Substitutions in an antibody Fv against a Spiruromorpha ubiquitin-like protein

A glutamate in a target loop sits at the center of the site, ringed by serine, proline and aromatic side chains of the antibody. The target is a ubiquitin-like domain-containing protein from Spiruromorpha. All structures and outcomes here are computed predictions, plausible but untested by experiment.

Target sequence: MTLFFQRHLRVIVYNKMRQFAGDTIEIDVAATDTIRSIKEKIMEVTEIPIGIQDITFGVRSLDDEKTLKQYRIQDGYTIYSTPTYIELPDQPSL

Starting Fv: VH: EVQLLESGGGLVQPGGSLRLSCAASGFTDSSSSMGWVRQAPGKGLEWVSSISGSGGSTYYADSVKGRFTISRDNSKNTLYLQMNSLRAEDTAVYYCAKSVFLSYSPVTYYWGQGTLVTVSS VL: DIQMTQSPSSLSASVGDRVTITCRASQYGLFPVNWYQQKPGKAPKLLIYSGSYLESGVPSRFSGSGSGTDFTLTISSLQPEDFATYYCQQYFIGRWTFGQGTKVEIK

Predicted structure:
């Protein structure tokens, strides 16, 4: 019974600074999981902090407080995690 | 300041077991990975095992899979390595280490001083 | 299995020499390479993180570069205190893969 409500998402974790390398992970989720919860699952695997993750589906950046069901993200779908880095003050730029 | 203190090393016979502990002190972010890196005498660094911040994901080098088990107790800020079916080639200094995410990468930033494990008849 | 291969395994050089150590990953990784220095009897020490960033307190004669699967640590003017073994390291989700090390000896 429980397995019929799980969704398997493919997450492409993209390092914008390297832009030529992505890595694909798969996570088990529920339709009621929030985007914040998805970021926590990604952090458990990649160590990328949730505060710098930008989760997208198609062209849409997803709101932390909304659920997969609200975005109609279903089993076998692909989402993207594109970390946004905040550079230290003593580093050049951006 | 974060400090990592390993314990539990010693002399053990082949086929024996040993449990290493690593006590973390200072500010410890439970969201970061910890792990074990070993160094055999006169040899290089070899990653052994790592565990996610929550303890929900564990990873092992092929050389230790099925024999070693990593675990953590976040309430005690302690990392463990249970080593079973020990072999002579497991002889090494075992470092406890903690990752920190810096700029664009996890980095093995905090290191303990190491604990010596000797597997010998 | 994922491998990081350093070259050379060892080298001898004079004070003031430019030293270059290379590191090749067996596959593309998500994260840049980190570099560590280790002196006998001590734990490794971070030199370069995330490809090219200098850790606090590390002399500016150390630099890191590279892209794709090929990475380089450079010491622009070797000093007597730089006698050590140097390791590259790359994270491969869950794995903390180190190169085999490069021992630098000063003549």
């Amino acid at each position: 019974m429980t397995l019929f409500f799980q969704r398997h998402l493919r997450v492409i974790v993209y390092n914008k600074m390297r832009q030529f390398a992505g890595d694909t992970i798969e996570i088990d989720v529920a339709a009621t999981d929030t985007i914040r919860s998805i970021k926590e699952k990604i952090m458990e695997v990649t160590e990328i902090p949730i505060g710098i993750q930008d989760i997208t589906f198609g062209v849409r950046s997803l709101d932390d407080e909304k659920t997969l069901k609200q975005y109609r993200i279903q089993d076998g779908y692909t989402i993207y995690s594109t970390p946004t880095y905040i550079e230290l003050p003593d580093q050049p730029s951006l | 300041e974060v400090q990592l203190l390993e314990s539990g090393g010693g002399l053990v016979q082949p086929g024996g077991s040993l449990r290493l502990s690593c006590a973390a002190s200072g500010f410890t972010d439970s969201s970061s990975s910890m792990g074990w890196v070993r160094q055999a005498p006169g040899k290089g660094l070899e990653w052994v095992s790592s565990i996610s911040g929550s303890g929900g994901s564990t990873y092992y080098a092929d050389s230790v899979k099925g024999r070693f088990t990593i675990s953590r107790d976040n309430s005690k800020n302690t990392l463990y390595l249970q080593m079973n079916s020990l072999r002579a080639e497991d002889t090494a200094v075992y470092y406890c280490a903690k990752s920190v995410f810096l700029s664009y990468s996890p980095v093995t930033y905090y290191w303990g001083q190491g604990t010596l494990v000797t597997v010998s008849s | 299995d994922i491998q990081m291969t350093q070259s050379p395994s060892s080298l001898s050089a004079s004070v003031g020499d430019r030293v270059t150590i290379t590191c090749r990953a067996s596959q593309y990784g998500l994260f840049p390479v980190n570099w560590y220095q280790q002196k006998p009897g001590k734990a490794p020490k971070l030199l370069i993180y995330s490809g090219s960033y200098l850790e606090s307190g590390v002399p500016s004669r150390f630099s890191g570069s590279g892209s794709g699967t090929d990475f380089t640590l450079t010491i622009s003017s070797l000093q007597p205190e730089d006698f050590a073994t140097y390791y590259c390291q790359q994270y491969f989700i869950g794995r903390w893969t180190f190169g085999q090390g490069t021992k630098v000896e000063i003549k």

Numbering is sequential along each chain, and antibody residues are labeled heavy or light. At the start, that glutamate, target E47, hydrogen-bonds with heavy S33 and S99, while target E44 does so with heavy S52 and S54. Each mutant is compared with its parent, the best design so far.

Mutant 1. Relative to the parent, G to S at light position 29 makes the predicted interaction stronger. This CDR-L1 residue keeps its backbone hydrogen bond with target R18. Elsewhere, heavy Y104 gains a backbone hydrogen bond with target N15 and light F31 reaches target T46, so the benefit may be indirect. Light S29 is carried forward.

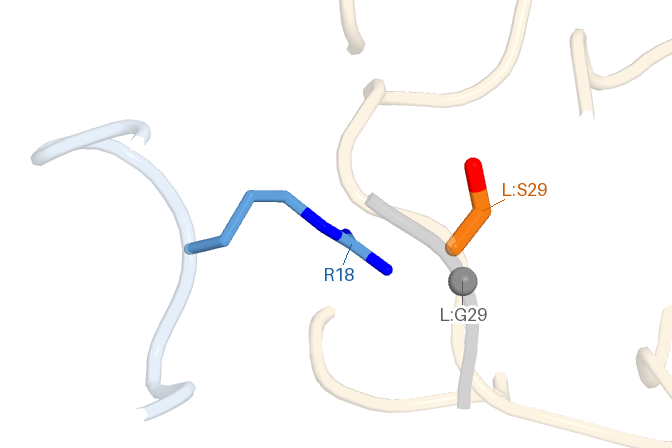
G to S at light position 29 beside target R18, with the old residue gray, the new orange and target residues blue. These views use one predicted model apiece and draw its polar contacts as dashes; the text counts only contacts that most of the models share.

Mutant 2. With F to V at light position 31, computed binding comes out far weaker than for the parent. The CDR-L1 ring lies against target T46 and I48, and the valine mutant cannot be placed reliably. Valine is probably too short to cover that patch.

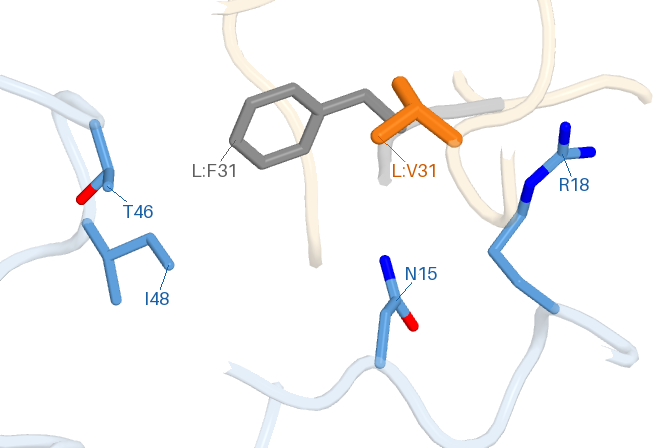
F to V at light position 31, overlaid on the parent's pose, with target N15, R18, T46 and I48.

Mutant 3. Taken together, K to Y at heavy position 98 and Y to Q at light position 28 are predicted to loosen binding greatly. Neither residue at heavy 98 makes steady target contact. Light Y28 rests against target F20, whereas glutamine only grazes target F20 and A21. Lost aromatic packing or a disturbed CDR-H3 base could be responsible.

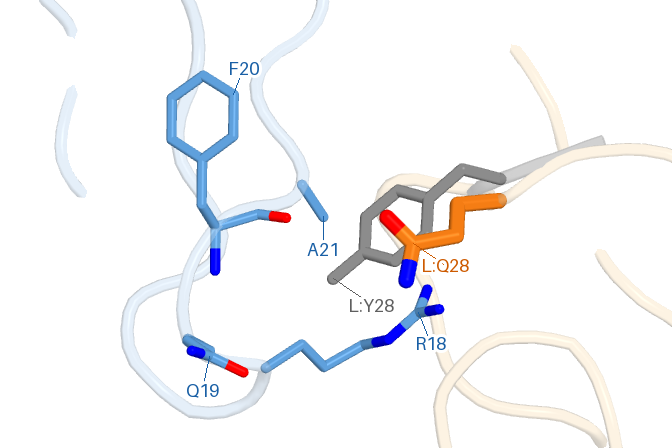
Y to Q at light position 28, with target R18, Q19, F20 and A21.

Mutant 4. F to Y at light position 31 strongly disfavors modelled binding. Phenylalanine's contacts with target T46 and I48 give way to an uncertain binding arrangement. Tyrosine adds only a hydroxyl, so, considering valine too, this spot seems to need both the reach and the nonpolar tip of phenylalanine.

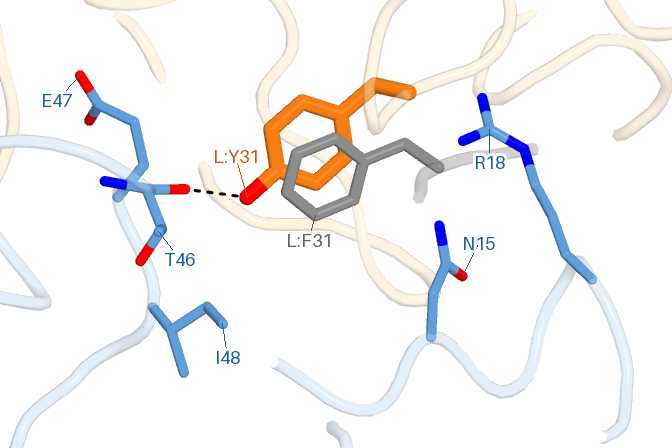
F to Y at light position 31, with target N15, R18 and T46 through I48.

Mutant 5. For S to L at heavy position 57, predicted affinity improves over the parent. The CDR-H2 serine hardly reaches target E44, while leucine settles against E44 and V45 on the target helix. The added nonpolar contact apparently outweighs lost packing between heavy S33 and target E47. Heavy L57 is carried forward.

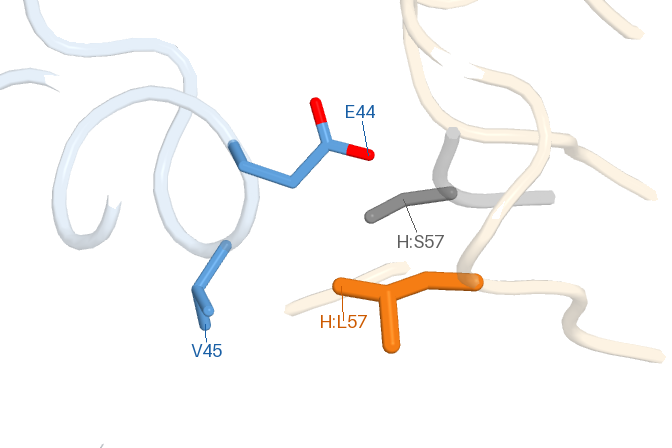
S to L at heavy position 57, with target E44 and V45.

Mutant 6. Relative to the parent, G to L at heavy position 55 makes the predicted interaction much weaker. Glycine only brushes target E44, yet with leucine no dependable complex emerges. The CDR-H2 turn may need glycine's small size or backbone freedom.

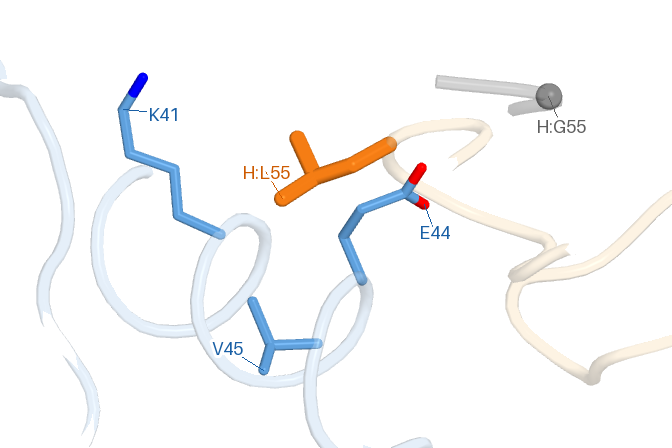
G to L at heavy position 55, overlaid on the parent's pose, with target K41, E44 and V45.

Mutant 7. With I to H at light position 93, computed binding comes out weaker than for the parent. The CDR-L3 isoleucine leans on target T46; histidine instead contacts and hydrogen-bonds with target D23. That polar bond, which must compete with water, probably does not repay the lost packing.

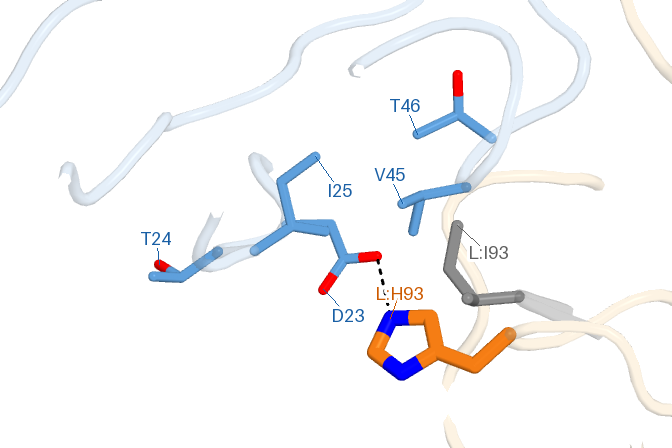
I to H at light position 93, with target D23, I25, V45 and T46.

Mutant 8. Taken alone, G to F at light position 51 is expected to make binding far less tight. This CDR-L2 glycine has no lasting target contact, and the mutant's placement is uncertain, so contacts do not explain the result. A bulky ring might crowd neighboring loops.

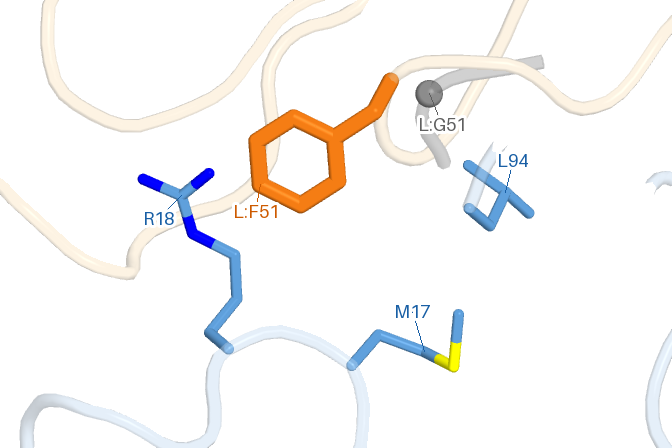
G to F at light position 51, overlaid on the parent's pose, with target M17, R18 and L94.

Mutant 9. I to V at light position 93 strongly disfavors predicted binding. Isoleucine meets target T46, but with valine, one carbon smaller, the Fv finds no convincing fit. Alongside histidine, this suggests that the position depends on shape as well as hydrophobicity.

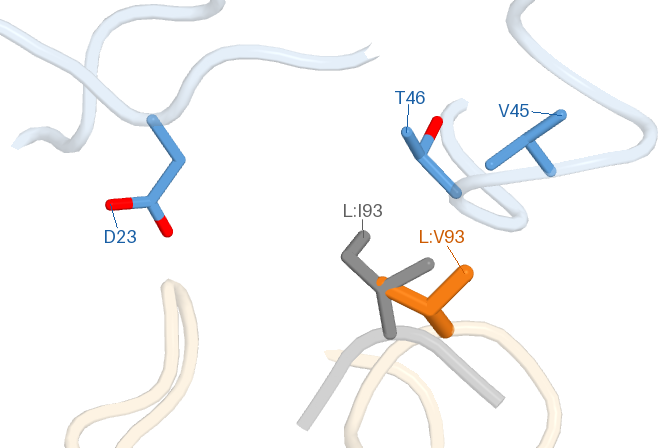
I to V at light position 93, with target D23, V45 and T46.

Mutant 10. For F to V at heavy position 101, predicted affinity falls far below the parent's. The CDR-H3 ring spans target E47, I48, P49 and I52, and the mutant has no well-defined binding mode. Valine presumably cannot fill this broad, mostly nonpolar surface.

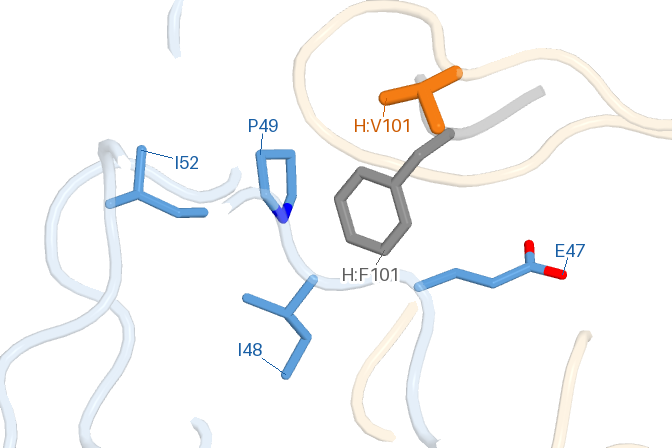
F to V at heavy position 101, with target E47, I48, P49 and I52.

Mutant 11. Relative to the parent, G to P at heavy position 53 with G to R at heavy position 56 makes the predicted interaction stronger. Both glycines only skim target E44. Proline now nestles against target M43 and E44, while arginine stays peripheral. Heavy S31 also meets target M43, heavy S33 regains packing with target E47, and heavy S103 hydrogen-bonds to the target I86 backbone. Proline may stiffen CDR-H2 and arginine may complement the acidic surface, but their contributions cannot be separated. Both are carried forward.

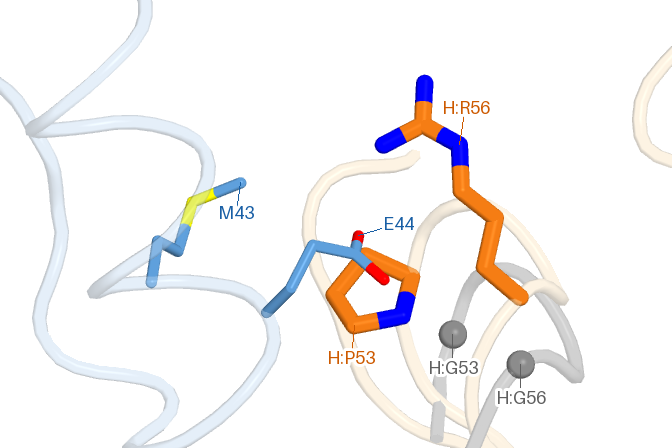
G to P at heavy position 53 and G to R at heavy position 56, with target M43 and E44.

Mutant 12. With S to R at heavy position 33 and I to F at light position 93, computed binding comes out far weaker than for the parent. In CDR-H1, arginine replaces serine's hydrogen bond to target E47 with a salt bridge and bonds to the backbone of target E44 and V45. Phenylalanine keeps isoleucine's current contacts, target V45 and T46, and adds D23 and I25. However, heavy S31, S103 and Y104 lose target M43, I86 and K16 respectively, suggesting that the added bulk shifts the interface.

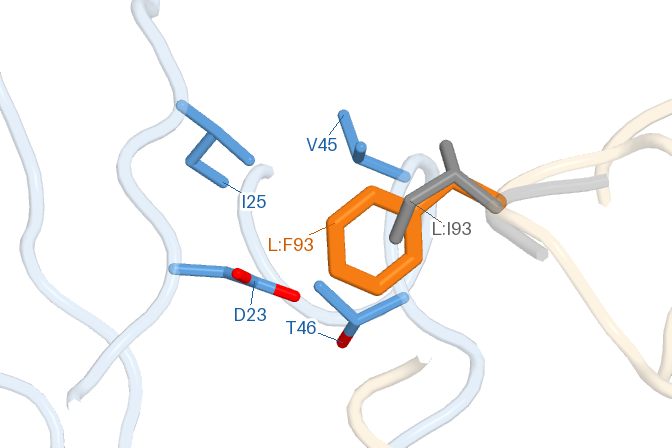
I to F at light position 93, with target D23, I25, V45 and T46.

Mutant 13. Taken alone, S to Y at heavy position 103 is expected to make binding less tight. Tyrosine trades the hydrogen bond to the target I86 backbone for contact with target L88. Heavy L102 picks up target P92 and light Y28 meets target F20, but heavy Y104 loses packing with target K16 and E87. The small serine probably seats CDR-H3 better.

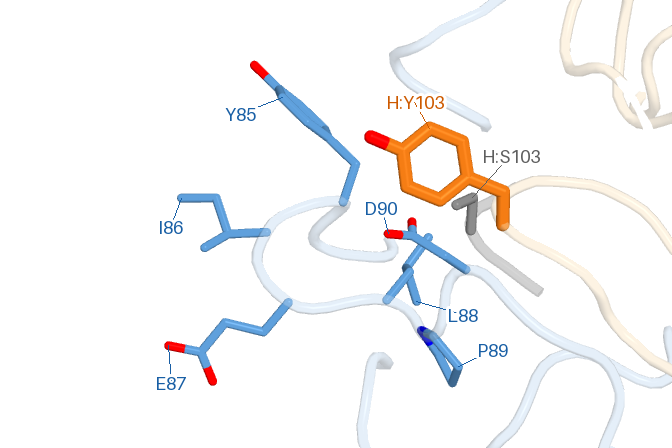
S to Y at heavy position 103, with target Y85 through D90.

Mutant 14. S to R at heavy position 33, by itself, strongly disfavors modelled binding. Arginine again swaps serine's hydrogen bond for a salt bridge with target E47 and bonds to the backbone of target E44 and V45. Heavy S103 loses its bond to target I86, and heavy Y104 its packing with target E87. Arginine thus suffices for a large loss, perhaps by displacing CDR-H3.

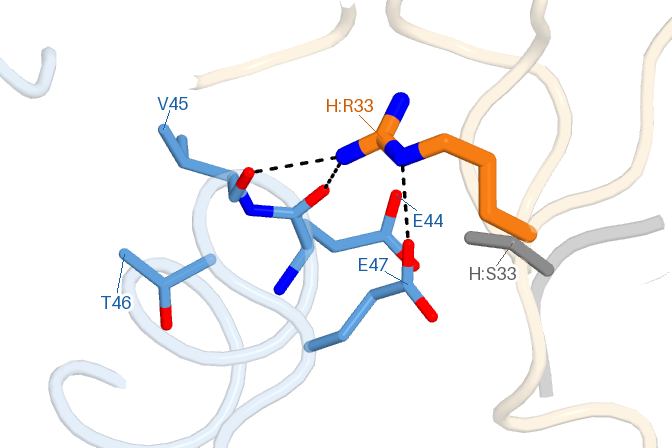
S to R at heavy position 33, with target E44 through E47.

Mutant 15. For Y to N at light position 28, predicted affinity diminishes versus the parent. Both residues make only glancing contact with target R18, so local contacts explain little. Farther away, heavy S103 loses its bond to target I86 and heavy Y104 its packing with target E87, hinting at a shift of the whole Fv.

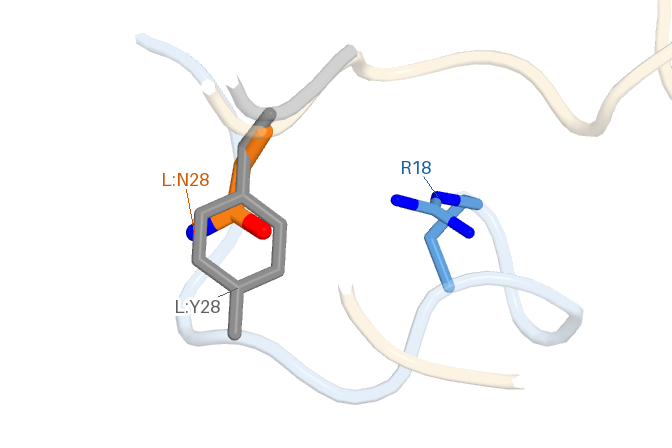
Y to N at light position 28, with target R18.

The best design overall is mutant 11, carrying light S29 and heavy P53, R56 and L57. It is predicted to bind far better than the starting Fv, with moderate confidence in the modelled interface.

Final Fv: VH: EVQLLESGGGLVQPGGSLRLSCAASGFTDSSSSMGWVRQAPGKGLEWVSSISPSGRLTYYADSVKGRFTISRDNSKNTLYLQMNSLRAEDTAVYYCAKSVFLSYSPVTYYWGQGTLVTVSS VL: DIQMTQSPSSLSASVGDRVTITCRASQYSLFPVNWYQQKPGKAPKLLIYSGSYLESGVPSRFSGSGSGTDFTLTISSLQPEDFATYYCQQYFIGRWTFGQGTKVEIK

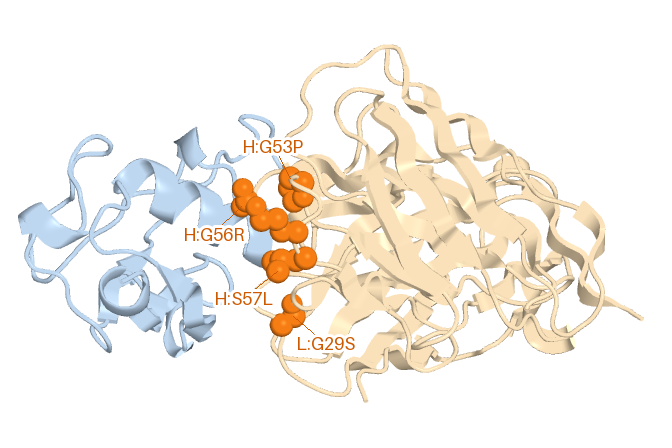
The whole final complex, target pale blue and binder pale orange, with side chains that differ from the start as orange spheres.

The predictions favor small hydrogen-bonding side chains around the target's glutamates: heavy S33 and S99 at E47, and heavy S52 and S54 at E44, though only S33 is varied here. They favor phenylalanine at heavy 101 and light 31 around target I48, isoleucine at light 93 by target T46, and leucine at heavy 57 on the target helix, along with the heavy P53 and R56 pair. Serine suits light 29 and heavy 103, near target R18 and I86, and tyrosine is preferred at light 28.

They disfavor shrinking the nonpolar anchors or making them more polar, replacing glycine with bulk at heavy 55 or light 51, and enlarging heavy 33 or 103. New contacts, even a salt bridge, appear a poor trade when CDR-H3 loosens its hold on target I86 and E87.